Side-chain swaps in a minibinder against a cyanobacterial target

The target was the methylmalonic aciduria and homocystinuria type D protein from Cyanophyceae, or possibly one domain of it. The site considered here spanned strands, helices and loops, with a mixture of nonpolar, polar and charged residues. Every structure and outcome below was computed, and none was measured.

Target sequence: MIEKIDISIHAPTSFVTNNQKLILPDWDLPVAAVVIVLQQARFSLTNTKDCVNQEKDRLRDKFIHFGLDVVSALSDRGFLSDLIEPRTGYPLLSHPGEIAHDDVAVVKALLGFPVMIGNCSAIIHPSWGSAVYPSILISSALPLDLKPVLEKVVI

Starting sequence of the 67-residue minibinder: MRVIEVDDGVYRFRADDPFIGFTRNEEDAKRAEEEKREYWEQNPSSSVTPRSYKALLAKIRRIYRRR

In silico complex, binder last:
């Protein structure tokens, strides 16, 4: 199977702008962009079976590897950036704040994808259904400055 | 890593690099959190800026890039 990734660059949501101090208490720069990284999973990720947890772990590692390359490239250009660790909702590099980031809510707000509500929220991707793993990168770079960096790292 | 398509901010790529799916174990995650905590404890007055976290970024990247 050829695995697909769906990357989009956005201005920050009201959740991020209204709560930045609670999510990222030590940032001196405002978040100017949110990058949504959606990875196609091999199967639906909506249960707690071991195979689902293993698939989530695989996709988390892929996101972290990719995201650290992006953060490094942005840091070299003078931008502050971080990953939201997908398991915890807390920043990977920055000091954690009082609240976790809600990746599902941000995807719903920015992309308008349906969300399946139960004991946990799950995104329904238009092409992949519930076989989707969401993750977020945040940056002080504007979307215009992010685009060439993301294109270079992805290629 | 290859980009197959870029449309409305959507990138598609083929996962043909076996190390890109490198599995992070619980020990690596715990070590990364310890490094983050220790770093900020040693630098309590530092603002989070691109300059102030470069050393931490390098340490975290090393943890996750092991094979």
């Amino acid at each position: 199977m050829i695995e697909k990734i769906d990357i989009s660059i956005h201005a920050p949501t009201s959740f991020v702008t209204n709560n930045q101090k609670l999510i990222l208490p030590d940032w001196d720069l405002p978040v100017a962009a949110v990058v949504i990284v959606l990875q196609q999973a091999r199967f639906s990720l909506t249960n707690t079976k071991d195979c689902v947890n293993q698939e989530k772990d695989r996709l988390r590692d892929k996101f972290i590897h990719f995201g650290l390359d992006v953060v490094s490239a942005l840091s070299d250009r003078g931008f502050l950036s971080d990953l939201i660790e997908p398991r915890t909702g807390y920043p990977l590099l920055s000091h954690p704040g009082e609240i976790a980031h809600d990746d599902v809510a941000v995807v719903k707000a920015l992309l308008g994808f349906p969300v399946m509500i139960g004991n946990c929220s799950a995104i329904i991707h238009p092409s992949w259904g519930s076989a989707v793993y969401p993750s977020i990168l945040i940056s002080s770079a504007l979307p215009l400055d992010l685009k060439p960096v993301l294109e270079k790292v992805v290629i | 890593m290859r980009v197959i398509e870029v449309d409305d901010g959507v990138y598609r790529f083929r996962a043909d690099d076996p190390f890109i799916g490198f599995t992070r174990n619980e020990e690596d995650a715990k070590r990364a959190e310890e490094e983050k905590r220790e770093y900020w404890e040693q630098n309590p007055s530092s603002s989070v800026t691109p300059r102030s976290y470069k050393a931490l970024l390098a340490k975290i990247r090393r943890i996750y890039r092991r094979r």

Each design was made from the running best and compared with it, and swaps were carried forward only where stated. Target residues are labelled as such, and all others belong to the binder.

The first design combined M1F, at the N terminus, with Y53F in the second helix. The starting binder could not be placed reliably on the target, so neither old residue had assignable contacts. Predicted binding was essentially unchanged. The placement also remained uncertain, and the starting sequence stayed the running best.

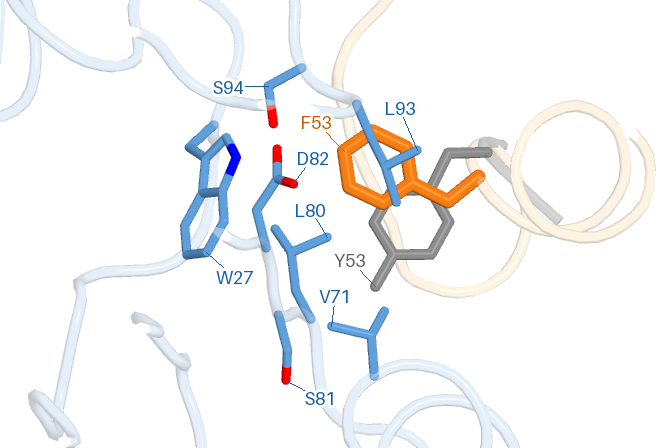
Y53F near target W27, L80, D82 and L93, with the old side chain in gray, the new one in orange and target residues in blue. Throughout, dashed lines are the polar contacts of just the one model drawn; the description keeps to bonds found in a majority of the models.

Design 2 joined the loop swaps G21L and F22Y to Y53S, again at positions with no known partners. Computed binding went down. No dependable binding mode emerged, so contacts could not explain the decline.

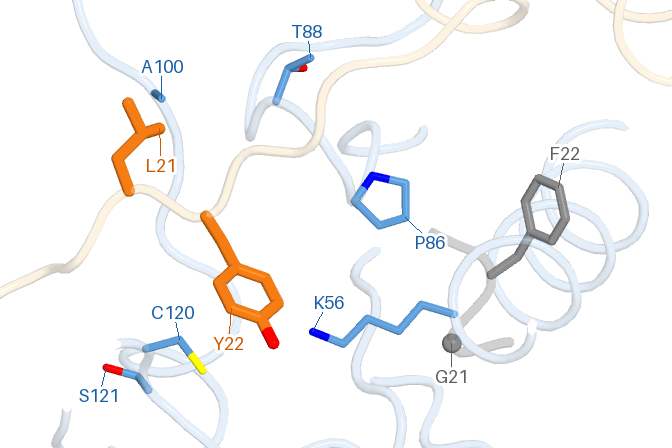
G21L and F22Y near target K56, P86 and T88, with the old binder laid onto the new pose.

Design 3 carried A15F alone, replacing a second-strand alanine that had no defined contacts. Predicted binding was stronger, and this became the running best. The binder now took up a definite position, with F15 forming a backbone-to-backbone hydrogen bond to target I5 and resting against target I5, I7 and V154. The ring probably covered a hydrophobic patch that a methyl group could not, helping to hold the strands of the two proteins together.

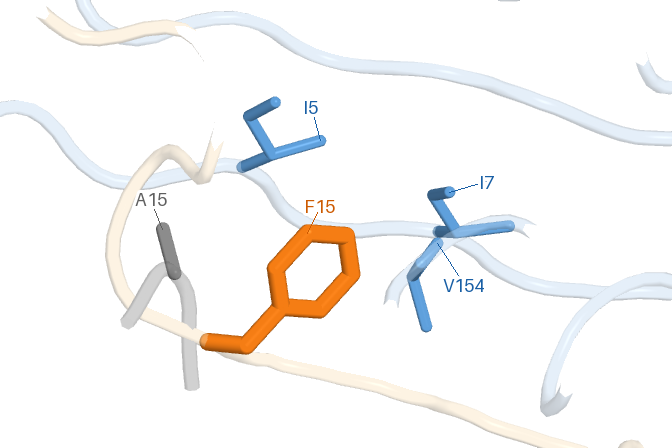
A15F beside target I5, I7 and V154, with the old binder laid onto the new pose.

In design 4, the strand swaps I4V and F13Y accompanied R61I in the second helix. I4 had touched target E151, and F13 had lain among target I7, I9, K147, L150 and E151. R61 had formed a salt bridge with target D69 and a hydrogen bond with target S72. The result was a poorer predicted binder. Its placement became uncertain, perhaps because isoleucine could not replace the polar bonds of arginine, or because the tyrosine hydroxyl suited its largely nonpolar surroundings badly.

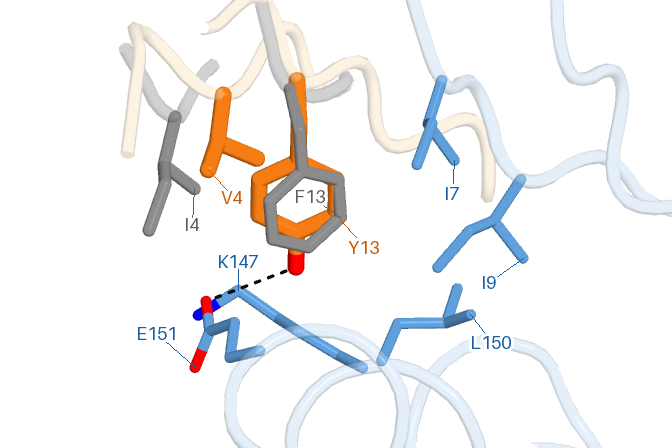
F13Y and I4V with target I7, I9, K147, L150 and E151.

Design 5 made three helix swaps, E33K, R61Q and Y64F. E33 had paired with target R60, and R61 with target D69, while Y64 had leaned on target I64 and L68 and made a backbone hydrogen bond to target H65. Computed binding went down sharply. The model no longer settled on an orientation. Removing two salt bridges and bringing a lysine toward an arginine offered a likely reason, although the swaps were not separated.

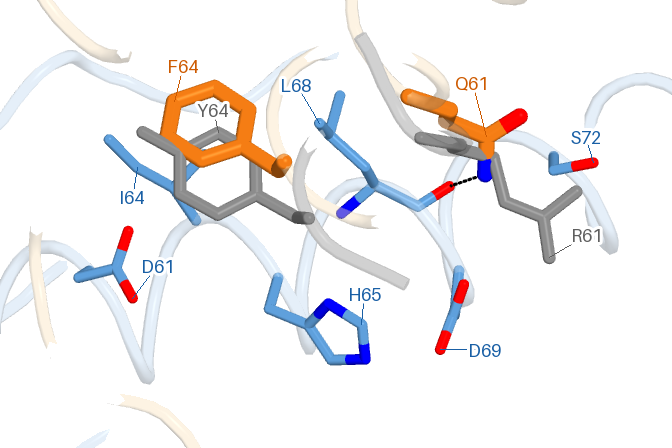
R61Q and Y64F with target I64, H65, L68, D69 and S72.

E33F and Y53H came together in design 6. E33 had bridged to target R60, and Y53 had contacted target L80 and L93 while hydrogen bonding to the backbone of target S81. The pair was predicted to be harmful. New contacts could not be assigned, but phenylalanine cannot form a salt bridge, and the smaller, more polar histidine may have covered the leucines less well.

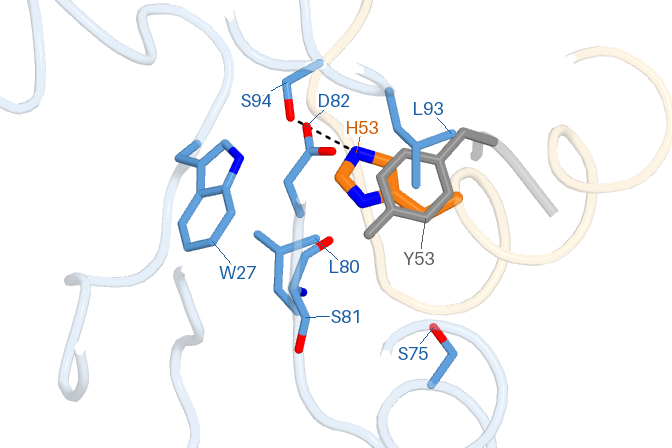
Y53H with target L80, S81, D82 and L93.

Design 7 comprised W40F, S45Y and Y64I. W40, in the first helix, had lain along target L93, S94 and H95 and hydrogen bonded to the backbone of that leucine. The loop residue S45 had only grazed target D26, and Y64 had covered target I64 and L68. Predicted binding was far weaker. The complex became poorly defined, possibly through loss of the indole hydrogen bond donor at position 40 or the broad ring at position 64.

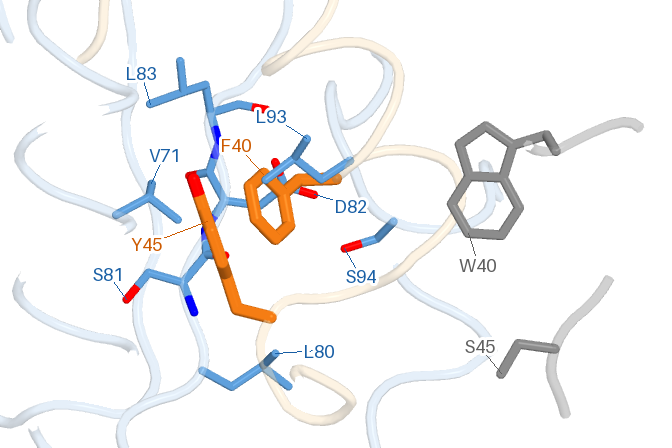
W40F and S45Y near target L80, L93 and S94, with the variant laid onto the earlier pose.

Design 8 altered one loop with F22I and R24K. F22 had touched target D61, K62 and H65, while R24 had run along target D57 and R58 and formed a salt bridge with target D61. Computed binding went down, and the binder could not be docked with confidence. Since lysine kept the charge, side-chain shape or hydrogen bond geometry was the more plausible cause.

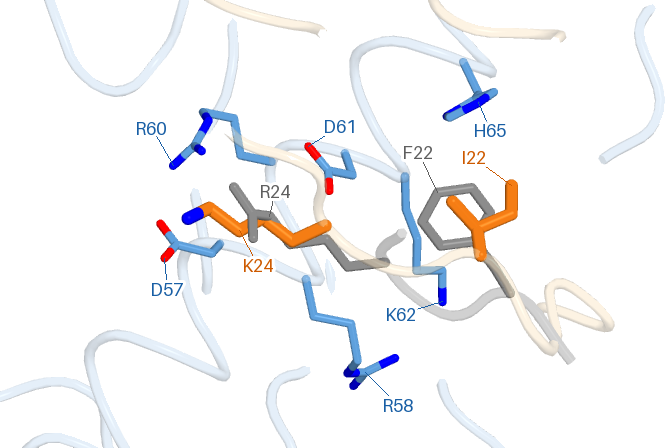
F22I and R24K with target D57, R58, D61, K62 and H65.

Design 9 introduced R24I in that loop, A29D in the first helix and R65F in the second. R24 had held its salt bridge to target D61, whereas A29 and R65 had scarcely reached target D61 and H65, respectively. Predicted binding was far stronger, and all three swaps entered the running best. I24 sat against target D61, I64 and H65, with a backbone hydrogen bond to the aspartate. D29 formed salt bridges with target R60 and R87, and F65 lay on target H65 and L68. Elsewhere, K36 and R61 gained hydrogen bonds to the target backbone, while E33 lost its bridge to target R60. The gain probably came from matching an acid to two arginines and nonpolar side chains to the face of a target helix, but no single swap could be credited.

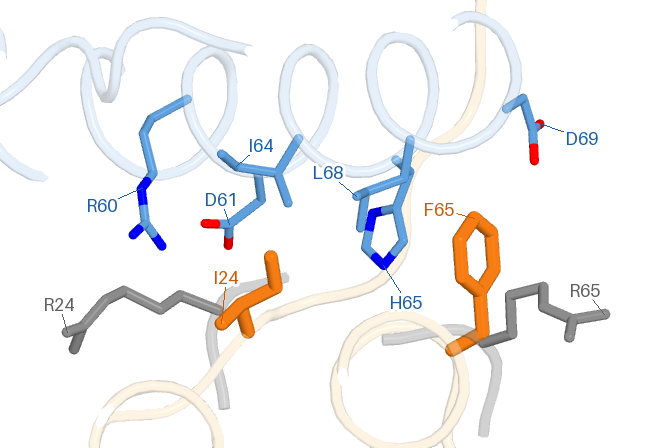
R24I and R65F with target D61, I64, H65 and L68, the old binder laid onto the new pose.

Design 10 paired D29V with V48S. D29 had engaged target R60 and R87, and the loop residue V48 had touched target D26 and L80, its backbone bonded to that of target D26. This was a much poorer predicted binder. V29 only brushed target R60, and S48 hardly met target D28. A new salt bridge from E26 to target R87 apparently could not make up for the lost charge pairs and loop contacts.

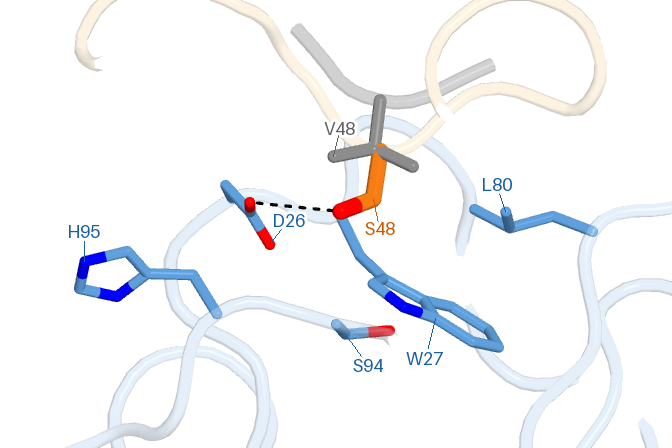
V48S with target D26, W27 and L80.

Design 11 contained R12Y, D16Q and Y64H. R12, in the second strand, had made only glancing contacts. The loop residue D16 had touched target I2 and paired with target K4, and Y64 had rested on target I64, L68 and L92. Computed binding went down steeply. No reliable arrangement remained, so the missing charge at position 16 and the more polar ring at position 64 were only possible explanations.

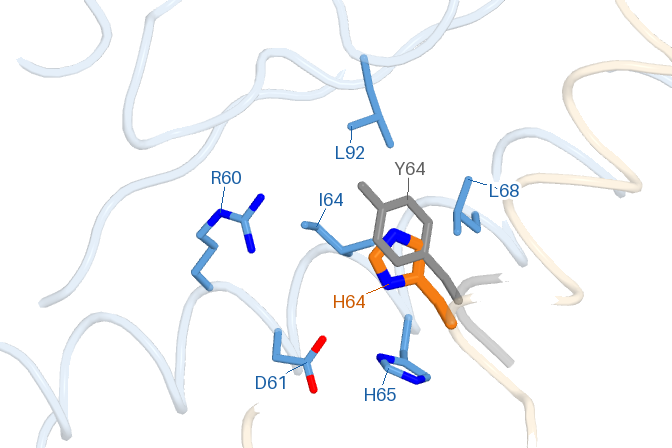
Y64H with target I64, H65, L68 and L92.

In design 12, the swaps were F15Y and F19M. F15 had covered target I5, I7 and V154, and F19, in the following loop, had met target F66. Together they were predicted to be harmless but offered no clear gain, and the running best stood. Y15 kept the contacts of phenylalanine, suggesting room for a hydroxyl. M19 merely skimmed target K62, a loss perhaps offset by new contacts of R12 with target S8 and P50 with target L29.

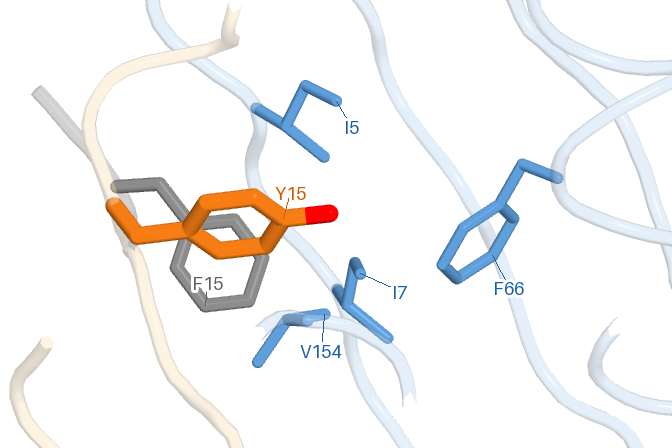
F15Y with target I5, I7, F66 and V154.

Design 13 carried only W40D. The tryptophan had contacted target D26, S94 and H95 and hydrogen bonded to the backbone of target L93. The swap was predicted to be very harmful. D40 made just a faint contact with target H95, and nearby K36 lost its hydrogen bonds to the backbone of target P91 and L92. The large indole thus seemed both to grip this target loop and to help position the lysine.

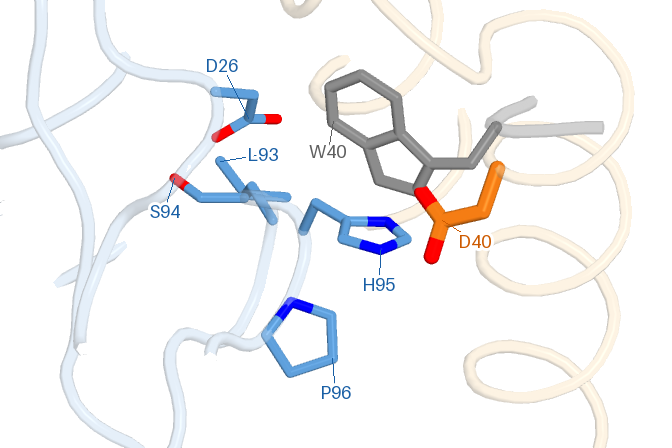
W40D with target D26, L93, S94 and H95.

Design 14 made the single swap K36E, one helical turn away. K36 had hydrogen bonded to the backbone of target P91, L92 and S94 and lain against target L92 and L93. Predicted binding was much weaker. E36 touched the loop only lightly, and the salt bridge from K54 to target D76 also disappeared. The lysine had most likely donated hydrogen bonds to a cluster of carbonyl oxygens, which a carboxylate would instead repel.

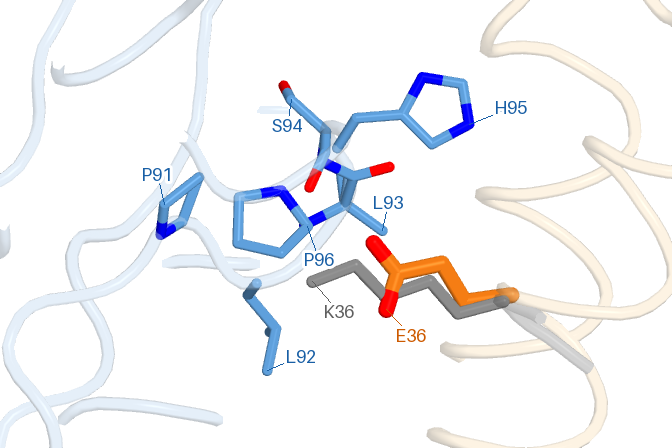
K36E with target P91, L92, L93 and S94.

Design 15 combined F22I, I24V and K36R. F22 had contacted target H65, I24 had fitted against target D61, I64 and H65, and K36 had held the target loop. Computed binding went down a long way. I22 still met the target helix, but V24 shifted to target R58, and D29 came close to the like charge of target D61. R36 kept a backbone bond with target L92 but not with target P91 or S94. The flat guanidinium may have fitted less well than the compact amine of lysine, though the other swaps could equally have been responsible.

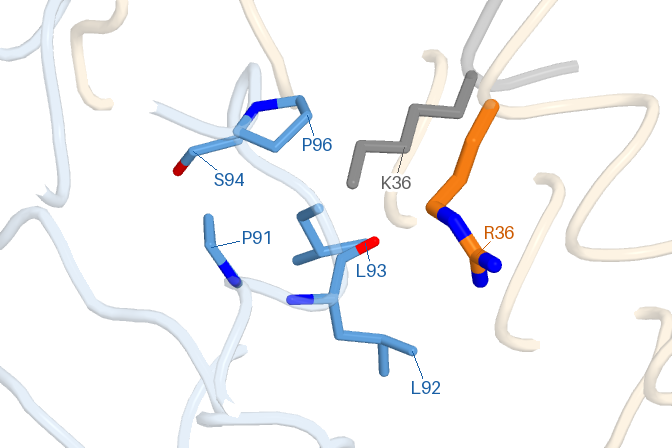
K36R with target P91, L92, L93 and S94.

Design 16 joined F15L to the loop swap D17R. F15 had lain on target I5, I7 and V154, while D17 had only skirted target I2 and E3. This was a better predicted binder, and both swaps were carried forward. L15 kept the backbone bond to target I5 and the contacts with target I5 and V154, whereas R17 stayed peripheral. R14 now reached target K4, and F19 reached target V37 and Q39. The smaller leucine may have let its neighbours settle closer, or the charge reversal may have eased repulsion from target E3.

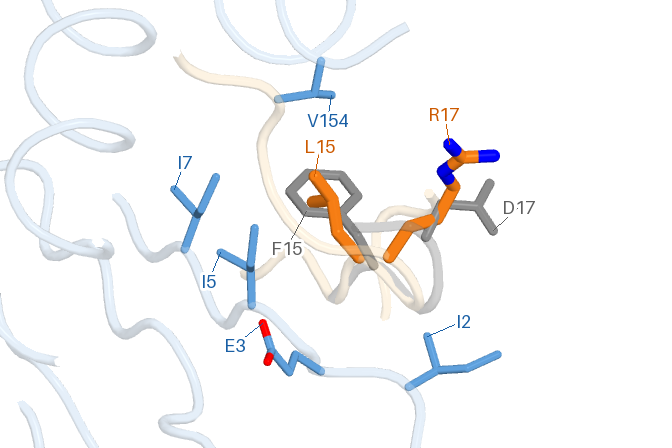
F15L and D17R with target I2, E3, I5, I7 and V154.

Design 17 brought together F13D and S46L. F13 had paired its backbone with target I7 and nestled among target I7, I9, K147, L150 and E151, while the loop residue S46 had lightly touched target D26. Predicted binding was far weaker. D13 retained only the backbone bond, Y11 came away from target P143 and L144, and L46 found no steady partner. Putting a charge in place of a ring on this largely hydrophobic surface was the likelier cause.

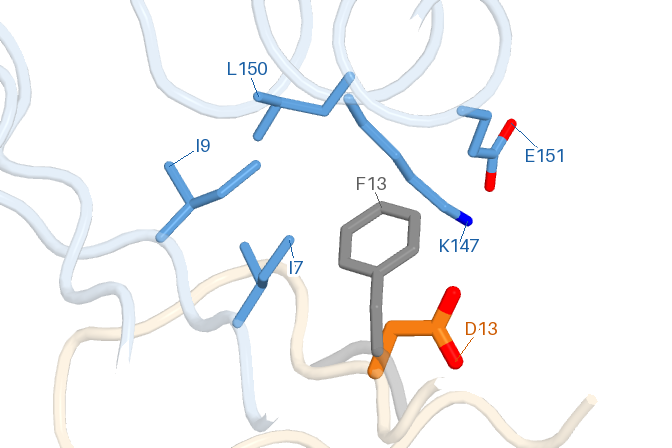
F13D with target I7, I9, K147, L150 and E151.

The overall best was design 16, which differed from the start by A15L, D17R, R24I, A29D and R65F. It was a far better predicted binder than the starting sequence, with a confidently modelled interface.

Final sequence: MRVIEVDDGVYRFRLDRPFIGFTINEEDDKRAEEEKREYWEQNPSSSVTPRSYKALLAKIRRIYFRR

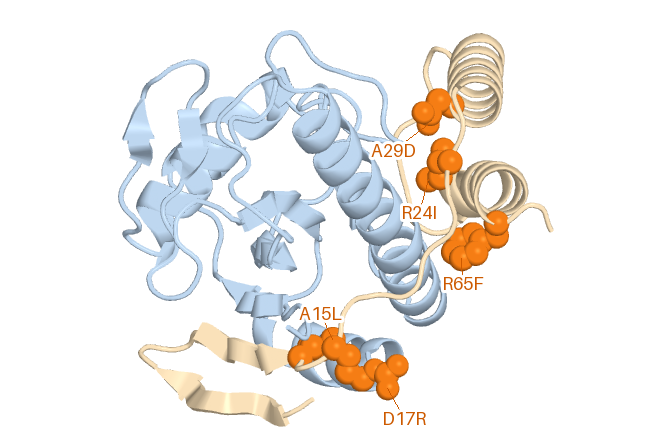
The whole final complex, with the target in pale blue, the binder in pale orange and side chains that differ from the start as orange spheres.

The predictions favored a binder strand paired with the backbone of target I5, I7 and I9, bearing phenylalanine at position 13 and leucine or an aromatic ring, rather than alanine, at position 15. Along the helix containing target I64, H65 and L68, they favored the hydrophobic surfaces of F22, I24, Y64 and F65. Matched charges flanked that patch, with D29 facing target R60 and R87, and R61 facing target D69. The loop from target P91 to H95 was best served by lysine at position 36 and tryptophan at position 40, both bonded to its backbone, while V48 and Y53 covered nearby target L80.

Single swaps supported only the roles of positions 15, 36 and 40, and the rest was inferred from grouped swaps and modelled contacts. On that evidence, the changes to avoid were acidic side chains at positions 13, 36 and 40, removal of the charges at positions 29 and 61, and small or polar replacements for the residues covering the target's hydrophobic patches.